Target, the phage XkdN-like protein from Clostridium: MNKMSLEDFIKKGLEKSEGIRKEADIEIEGYGPITFIRPTEDNILEYLDAQANAIKMNKNEEIIGTDYKLLANASKEFIYFSCPFLQNPELHKAWGIKDPLDAPVKAFGVENLAGIAKKIKEAFGDGKKTKEKLKN

Starting nanobody, numbered sequentially along its chain: EVQLVESGGGLVQAGGSLRLSCAASGFTSSVIRVTWYRQAPGKEREWVAAININDILFYADSVKGRFTISRDNSKNTVYLQMNSLKPEDTAVYYCNVQSFSRRSKPKWYWGQGTQVTVSS

Predicted structure:
């Protein structure tokens, strides 16, 4: 097995970037398939940071709970930026939404946000390709 | 502290073009959407175009194909290119910036508006 050269590493990185899934249709209960777009790296990092910050620990570094409000708020942000339907001002007008980040809550219910955020992460997980999207 | 300055309005004949600018300064929180609204006398304020932080663009049906929203991040400025202007486009155009925080309600910022008048 050959060692990875810099040239091969650069080439493989470009191939990975070109083949990455950009959109996915995700089945959402009550709605059917909805088109989501790949979260940006910043959206993913902010969501992961919020998950880490939601962990509550005592002085002995034992986990004692979860800040579910922080998780719910991060989930609606993550969903909002991955879903063009929820970003559309016409939807906000039709639903009487003044705060755009209320759209995920109104669409799906606060209790379902974490589950939908998980589906989005799984649909765009490492190794997912445009060709695999077509088979679904 | 936070300032939004619209510019580029004026008087133009039907069929003409204008480019509006919304220059932003003083922001310390993340901006999630910039929306151009317009309000004609006696009418409700209505959205016309929006650009989200992830560069997804939205247009109201009445302006699709004639207006283009764009952003220059190096100048913290959002533009509205308005082509094929009609008398019904006459209004004061407002730039609206929405920001958010995970732990507080989002904030809304409005400019003072710029008048666009389209003569027939």
């Amino acid at each position: 097995m050959n060692k990875m050269s810099l040239e091969d590493f650069i080439k493989k990185g470009l191939e990975k970037s070109e083949g990455i899934r950009k959109e996915a249709d995700i089945e959402i209960e009550g709605y059917g398939p909805i088109t989501f777009i790949r979260p940006t790296e910043d959206n993913i990092l902010e969501y992961l940071d919020a998950q880490a910050n939601a962990i509550k620990m005592n002085k002995n570094e034992e986990i004692i709970g979860t800040d579910y409000k922080l998780l719910a708020n991060a989930s609606k942000e993550f969903i909002y930026f991955s879903c063009p339907f929820l970003q559309n001002p016409e939807l906000h007008k039709a639903w009487g939404i003044k705060d755009p980040l209320d759209a995920p809550v109104k669409a799906f219910g606060v209790e379902n946000l974490a589950g939908i955020a998980k589906k989005i992460k799984e649909a765009f997980g490492d190794g997912k390709k445009t060709k695999e999207k077509l088979k679904n | 502290e936070v300032q939004l300055v619209e510019s580029g309005g004026g008087l133009v004949q039907a069929g003409g073009s204008l480019r509006l600018s919304c220059a932003a300064s003083g922001f310390t929180s993340s901006v999630i959407r910039v929306t151009w609204y317009r309000q004609a006398p006696g009418k409700e304020r209505e959205w016309v175009a929006a650009i989200n932080i992830n560069d997804i663009l939205f247009y109201a049906d009445s302006v699709k194909g004639r207006f283009t929203i764009s952003r220059d991040n190096s100048k913290n400025t959002v533009y509205l290119q308005m082509n094929s202007l009609k008398p019904e486009d006459t209004a004061v155009y407002y730039c609206n910036v929405q920001s958010f925080s995970r732990r507080s309600k989002p904030k809304w910022y409005w400019g003072q508006g710029t008048q666009v008048t389209v003569s027939s």

All structures and binding outcomes here are computed predictions, with no measurements behind them.

## Trial 1: Positions 58 and 102

How does the binder fare with tyrosine in place of Phe58 in CDR2 and proline in place of Arg102 in CDR3?

It ranks far lower than the starting design, which is retained. Phe58 lies against the target's Gln87, Asn88 and Pro89, while Arg102 forms salt bridges with target Glu46 and Glu77. The variant cannot be placed reliably on the target. Proline removes a charge and restricts the backbone, and tyrosine adds a polar hydroxyl, so either could be responsible.

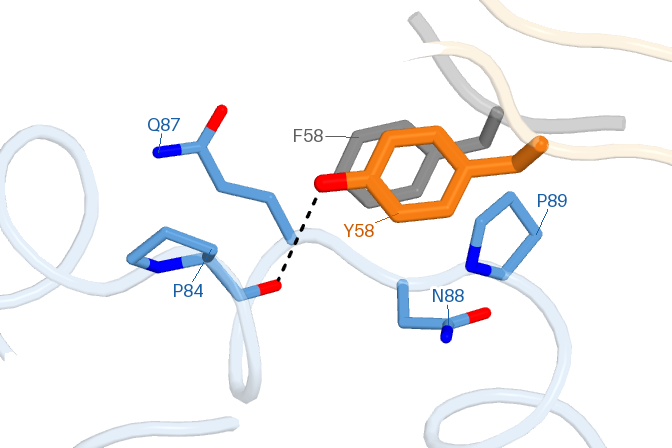
Tyrosine (new, orange) in place of binder Phe58 (old, gray), with target Pro84, Gln87, Asn88 and Pro89 in blue. Here and below, any dashes link polar atoms that lie close in one sampled model; the text goes by what most predictions agree on, which may be fewer bonds.

## Trial 2: Position 50

What does proline in place of Ala50 do in the binder's CDR2?

Predicted affinity decreases, and alanine stays. Ala50 only grazes target Pro89, and the variant's binding position is uncertain, so contacts explain little. Proline lacks a backbone amide hydrogen and may distort this stretch of the binder.

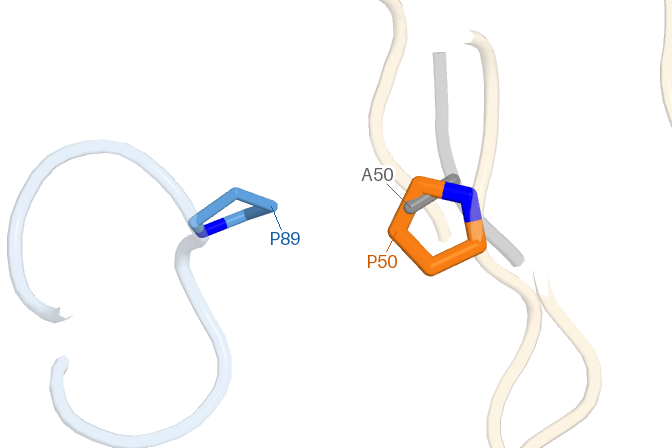
Proline in place of binder Ala50, with target Pro89.

## Trial 3: Positions 100 and 102

What if the binder's CDR3 carries aspartate in place of Phe100 and serine in place of Arg102?

Predicted affinity decreases sharply, and both mutations are dropped. Phe100 rests against target Glu77 and Leu101, and Arg102 pairs with the target's glutamates. No dependable complex emerges for the variant. Losing a ring and a positive charge while adding an acid probably suits this acidic patch poorly, though the two effects cannot be separated.

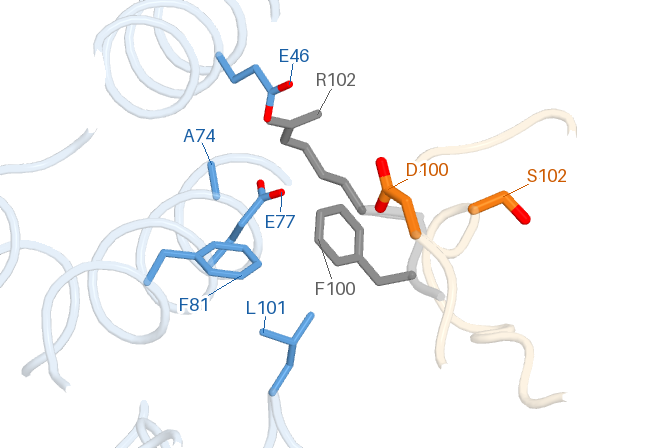
Aspartate in place of binder Phe100 and serine in place of Arg102, overlaid on the earlier pose, with target Glu46, Glu77 and Leu101.

## Trial 4: Position 53

Does alanine in place of Ile53, in the binder's CDR2, change the ranking?

It stays about the same, and the starting design remains the best design so far. Ile53 sits against target Phe81, which the shorter alanine hardly reaches. Binder Ile56 also loses its contact with target Pro84. Neither contact appears essential.

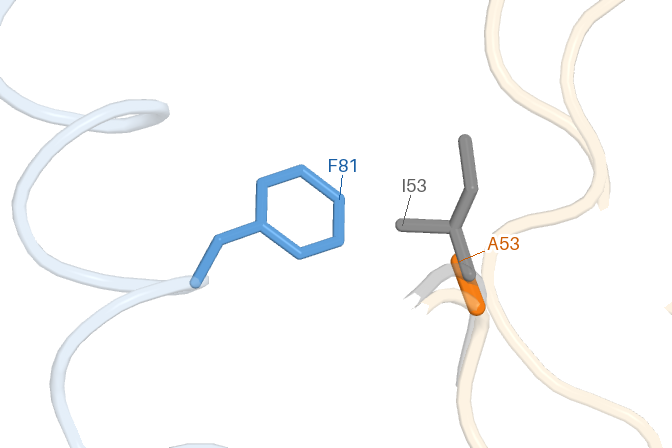
Alanine in place of binder Ile53, with target Phe81.

## Trial 5: Position 52

What follows from phenylalanine in place of Asn52 in the binder's CDR2?

The variant ranks far lower and is set aside. Asn52 nestles against target Gln87 and hydrogen-bonds to it, whereas the variant has no clear binding position. Phenylalanine's side chain cannot make that bond and may be too bulky for this polar spot.

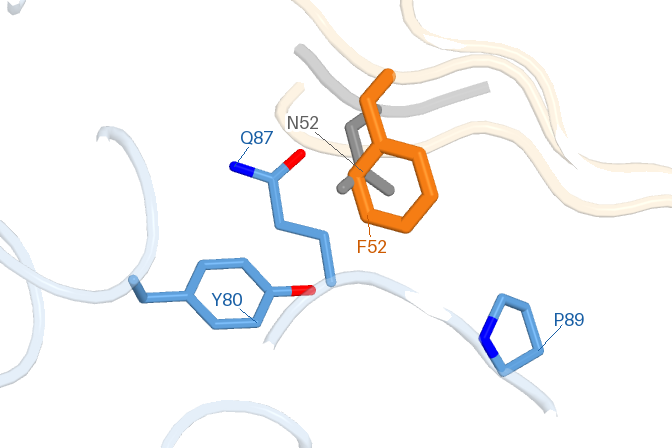
Phenylalanine in place of binder Asn52, with target Tyr80, Gln87 and Pro89.

## Trial 6: Positions 54 and 98

How does the binder respond to lysine in place of Asn54 in CDR2 and leucine in place of Gln98 in CDR3?

A large decrease in predicted affinity rules the pair out. Asn54 hydrogen-bonds to the backbone of target Phe81, and Gln98 leans on target Pro100. The new contacts cannot be read with confidence. Lysine may be too long to reproduce the backbone bond, but leucine could also contribute.

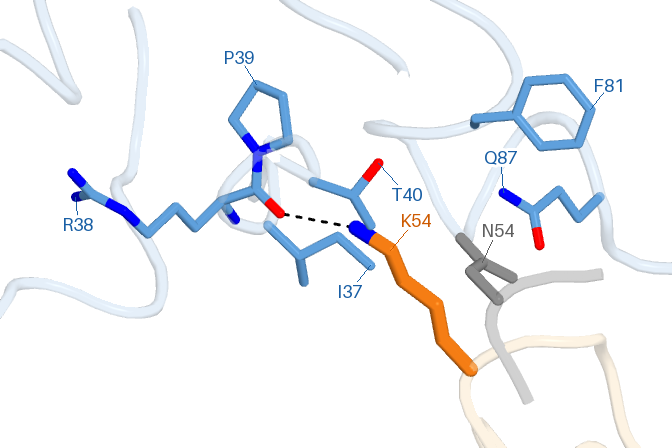
Lysine in place of binder Asn54, with target residues including Ile37, Phe81 and Gln87.

## Trial 7: Positions 54 and 100

What about aspartate in place of the binder's Asn54, together with methionine in place of Phe100?

This design ranks lower and is not kept. Its placement is unresolved, leaving only chemical inference. Aspartate lacks the amide that could donate a hydrogen bond to the backbone of target Phe81, and flexible methionine may cover target Glu77 and Leu101 less well than a flat ring does.

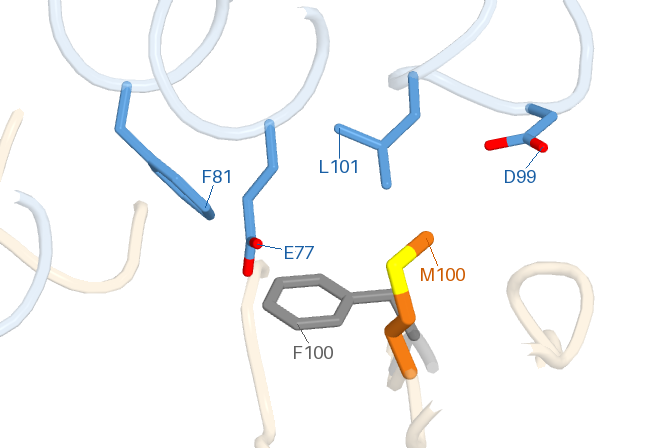
Methionine in place of binder Phe100, overlaid on the earlier pose, with target Glu77, Phe81, Asp99 and Leu101.

## Trial 8: Positions 102 and 106

Where does the binder rank with glycine in place of Arg102 and tyrosine in place of Pro106, both in CDR3?

It ranks lower, so the starting design stands. Arg102 bridges to target Glu46 and Glu77, and Pro106 touches target Asp99; the variant yields no trustworthy arrangement. Glycine gives up the charged side chain, and both mutations could loosen the loop, so neither can be singled out.

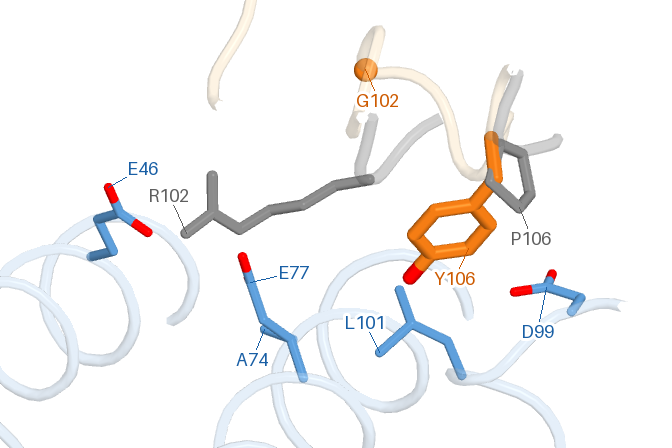
Glycine in place of binder Arg102 and tyrosine in place of Pro106, overlaid on the earlier pose, with target Glu46, Glu77 and Asp99.

## Trial 9: Positions 32 and 58

What happens with leucine in place of both Ile32 in the binder's CDR1 and Phe58 in its CDR2?

Predicted affinity decreases greatly, and the pair is discarded. Ile32 contacts target Phe81, while the Phe58 ring spans target Gln87 to Pro89. The variant's fit is too uncertain to describe. Both sites stay hydrophobic, which suggests that shape matters at one or both.

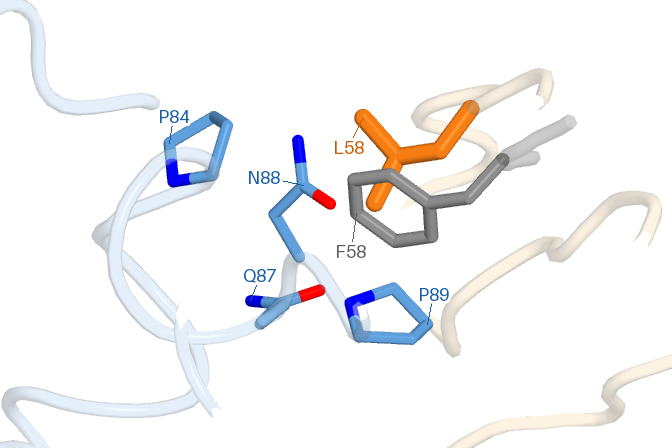
Leucine in place of binder Phe58, with target Pro84, Gln87, Asn88 and Pro89.

## Trial 10: Position 32

What does leucine in place of the binder's Ile32 do alone?

The design ranks higher and becomes the best design so far. Leu32 keeps the contact with target Phe81 and also reaches target Pro100, while binder Phe58 gains a contact with target Pro84. Leucine branches farther from the backbone than isoleucine, which may help it meet both nonpolar rings.

This design differs from that of trial 9 only at position 58, so the loss there points to leucine replacing the aromatic ring.

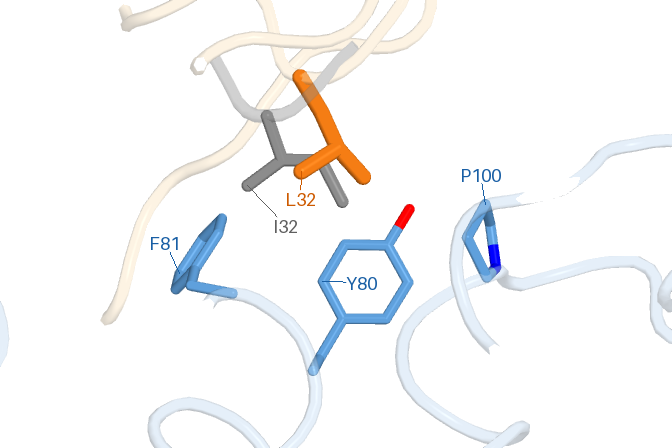
Leucine in place of binder Ile32, with target Tyr80, Phe81 and Pro100.

## Trial 11: Position 33

With Leu32 carried forward, how does tryptophan in place of Arg33 fare in the binder's CDR1?

It ranks far lower than the best design so far, and arginine stays. Arg33 hydrogen-bonds to target His92, but no convincing complex is found with tryptophan. A broad, rigid ring probably cannot follow the path of arginine's slender chain to that partner.

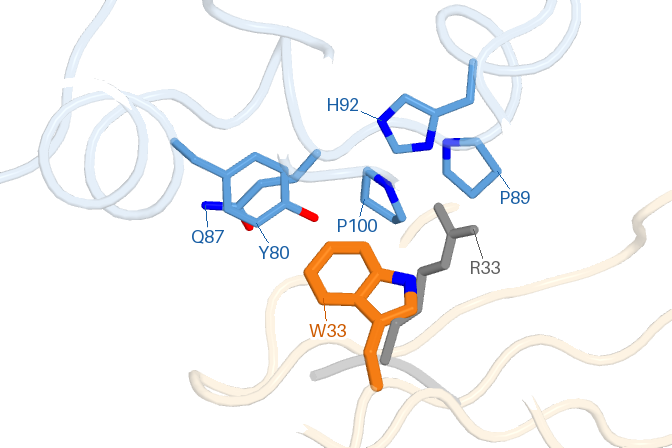
Tryptophan in place of binder Arg33, overlaid on the earlier pose, with target residues including Tyr80, His92 and Pro100.

## Trial 12: Positions 56 and 102

What comes of leucine in place of Ile56 in the binder's CDR2 and tyrosine in place of Arg102 in its CDR3?

Predicted affinity is essentially unchanged, and neither mutation is adopted. Leu56 keeps the contact with target Pro84 but loses Ile37. Tyr102 gives up the salt bridges, lies along target Ala50, Leu70, Asn73 and Ala74, and hydrogen-bonds through its backbone to Glu77.

Elsewhere, binder Arg103 takes up a salt bridge with target Glu46, binder Phe100 gains target Tyr80 and Pro100, and binder Phe58 loses target Pro84. The new packing and the neighboring arginine may offset what is lost.

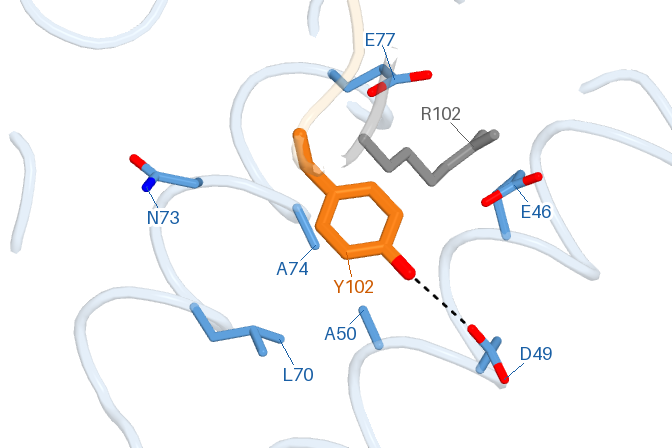
Tyrosine in place of binder Arg102, with the old binder overlaid on the new pose and target Glu46, Ala50, Leu70, Asn73, Ala74 and Glu77.

## Trial 13: Positions 33 and 98

How does the binder rank when tryptophan in place of Arg33 is joined by phenylalanine in place of Gln98?

It ranks far lower, and neither is kept. The original residues meet target His92 and Pro100, respectively, while their replacements cannot be located reliably. Tryptophan alone causes a large drop in trial 11, so phenylalanine evidently offers no rescue, though its own effect is unknown.

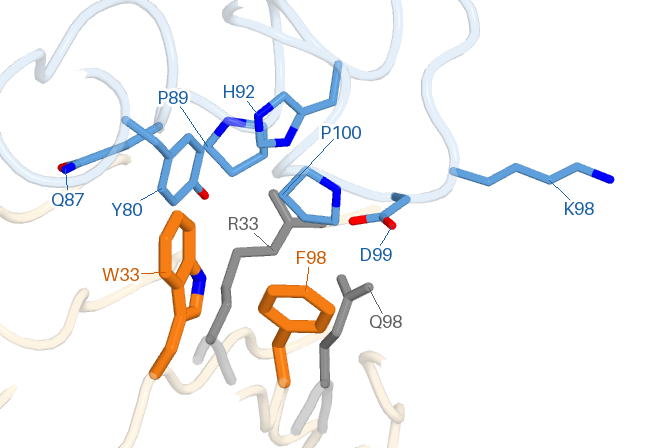
Tryptophan in place of binder Arg33 and phenylalanine in place of Gln98, with target residues including His92, Lys98 and Pro100.

## Trial 14: Position 98

What is the effect of leucine in place of the binder's Gln98 by itself?

Predicted affinity decreases, so glutamine remains. Both side chains rest against target Pro100, and the contacts do not explain the difference. A polar amide may suit the surrounding target loop, which includes Lys98 and Asp99, better than a hydrocarbon does.

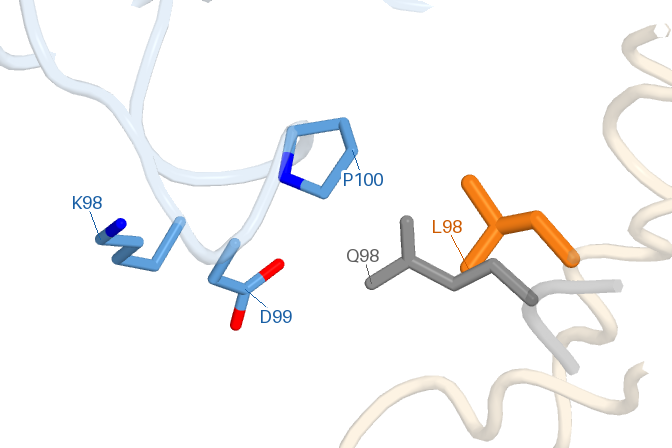
Leucine in place of binder Gln98, with target Lys98, Asp99 and Pro100.

## Trial 15: Positions 32 and 56

What if the binder has alanine in place of Leu32 and threonine in place of Ile56?

The variant ranks lower, leaving the best design so far unchanged. Leu32 reaches target Phe81 and Pro100, whereas Ala32 only brushes Phe81. Ile56 sits against target Ile37 and Pro84, whereas Thr56 merely skims these and Gln87. Reduced hydrophobic packing is a likely cause, though each mutation's share is unknown.

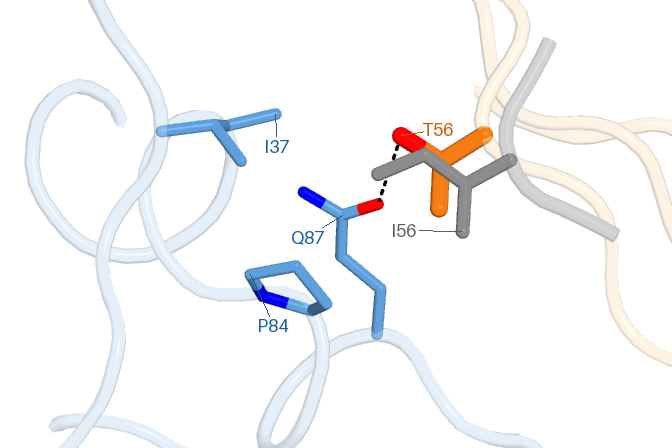
Threonine in place of binder Ile56, with target Ile37, Pro84 and Gln87.

## Trial 16: Positions 101 and 106

How do glutamate in place of Ser101 and threonine in place of Pro106 fare in the binder's CDR3?

Predicted affinity increases greatly, making this the best design so far. Ser101 has no consistent target contact, and Glu101 only grazes target Glu77. Where Pro106 simply touches target Asp99, Thr106 hydrogen-bonds to it through both backbone and side chain, and also contacts target Leu101. Threonine supplies an amide hydrogen and a hydroxyl that proline lacks.

New hydrogen bonds also link binder Gln98 to the backbone of target Lys98, binder Arg102 to target Asn43, and the backbone of binder Arg103 to target Glu77. Arg102 loses its salt bridge with target Glu46, and binder Phe58 its contact with target Pro84. The richer bonding plausibly explains the gain, but the credit belongs to the pair.

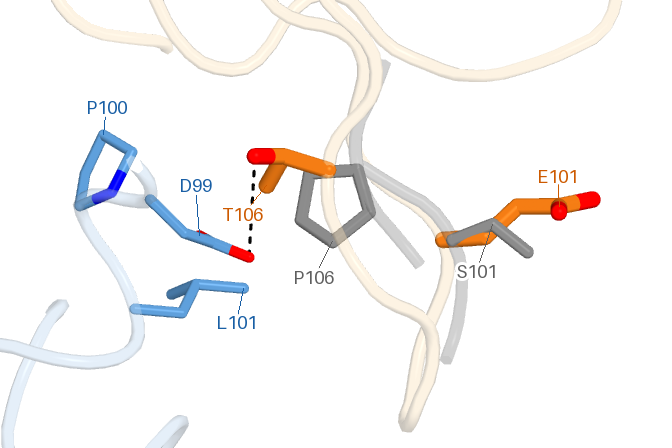
Threonine in place of binder Pro106 and glutamate in place of Ser101, with target Asp99, Pro100 and Leu101.

## What this target wants

The overall best design carries Leu32, Glu101 and Thr106: EVQLVESGGGLVQAGGSLRLSCAASGFTSSVLRVTWYRQAPGKEREWVAAININDILFYADSVKGRFTISRDNSKNTVYLQMNSLKPEDTAVYYCNVQSFERRSKTKWYWGQGTQVTVSS

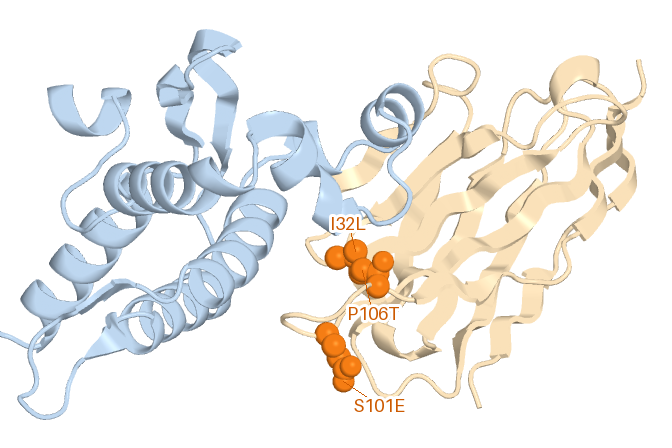
The final complex, with the target pale blue, the binder pale orange and the changed side chains Leu32, Glu101 and Thr106 as orange spheres.

This design ranks far higher than the start, and its interface is modelled with moderate confidence.

The predictions favor well-shaped hydrophobic side chains on the binder: leucine at 32 against target Phe81 and Pro100, and phenylalanine at 58 across target Gln87 to Pro89. Binder Ile56 and Phe100 add packing, though neither is tested alone, while position 53 tolerates alanine. Binder Trp47 meets target Pro89 and Glu90, and binder Trp108 meets target Lys98, but neither is varied.

Among the binder's polar residues, the predictions favor keeping Arg33 for target His92, Asn52 for target Tyr80 and Gln87, Gln98 for the target's Lys98 backbone and, less certainly, Asn54 for its Phe81 backbone. The target's acidic Glu46 and Glu77 are met by binder Arg102 and Arg103, although tyrosine at 102 is tolerated alongside Leu56. Hydrogen-bond donors facing target Asp99 also appear favored, as Thr106 provides when paired with Glu101.

The predictions disfavor proline at binder position 50, tryptophan at 33, phenylalanine at 52, leucine at 58 or 98, and shrinking 32 and 56 together.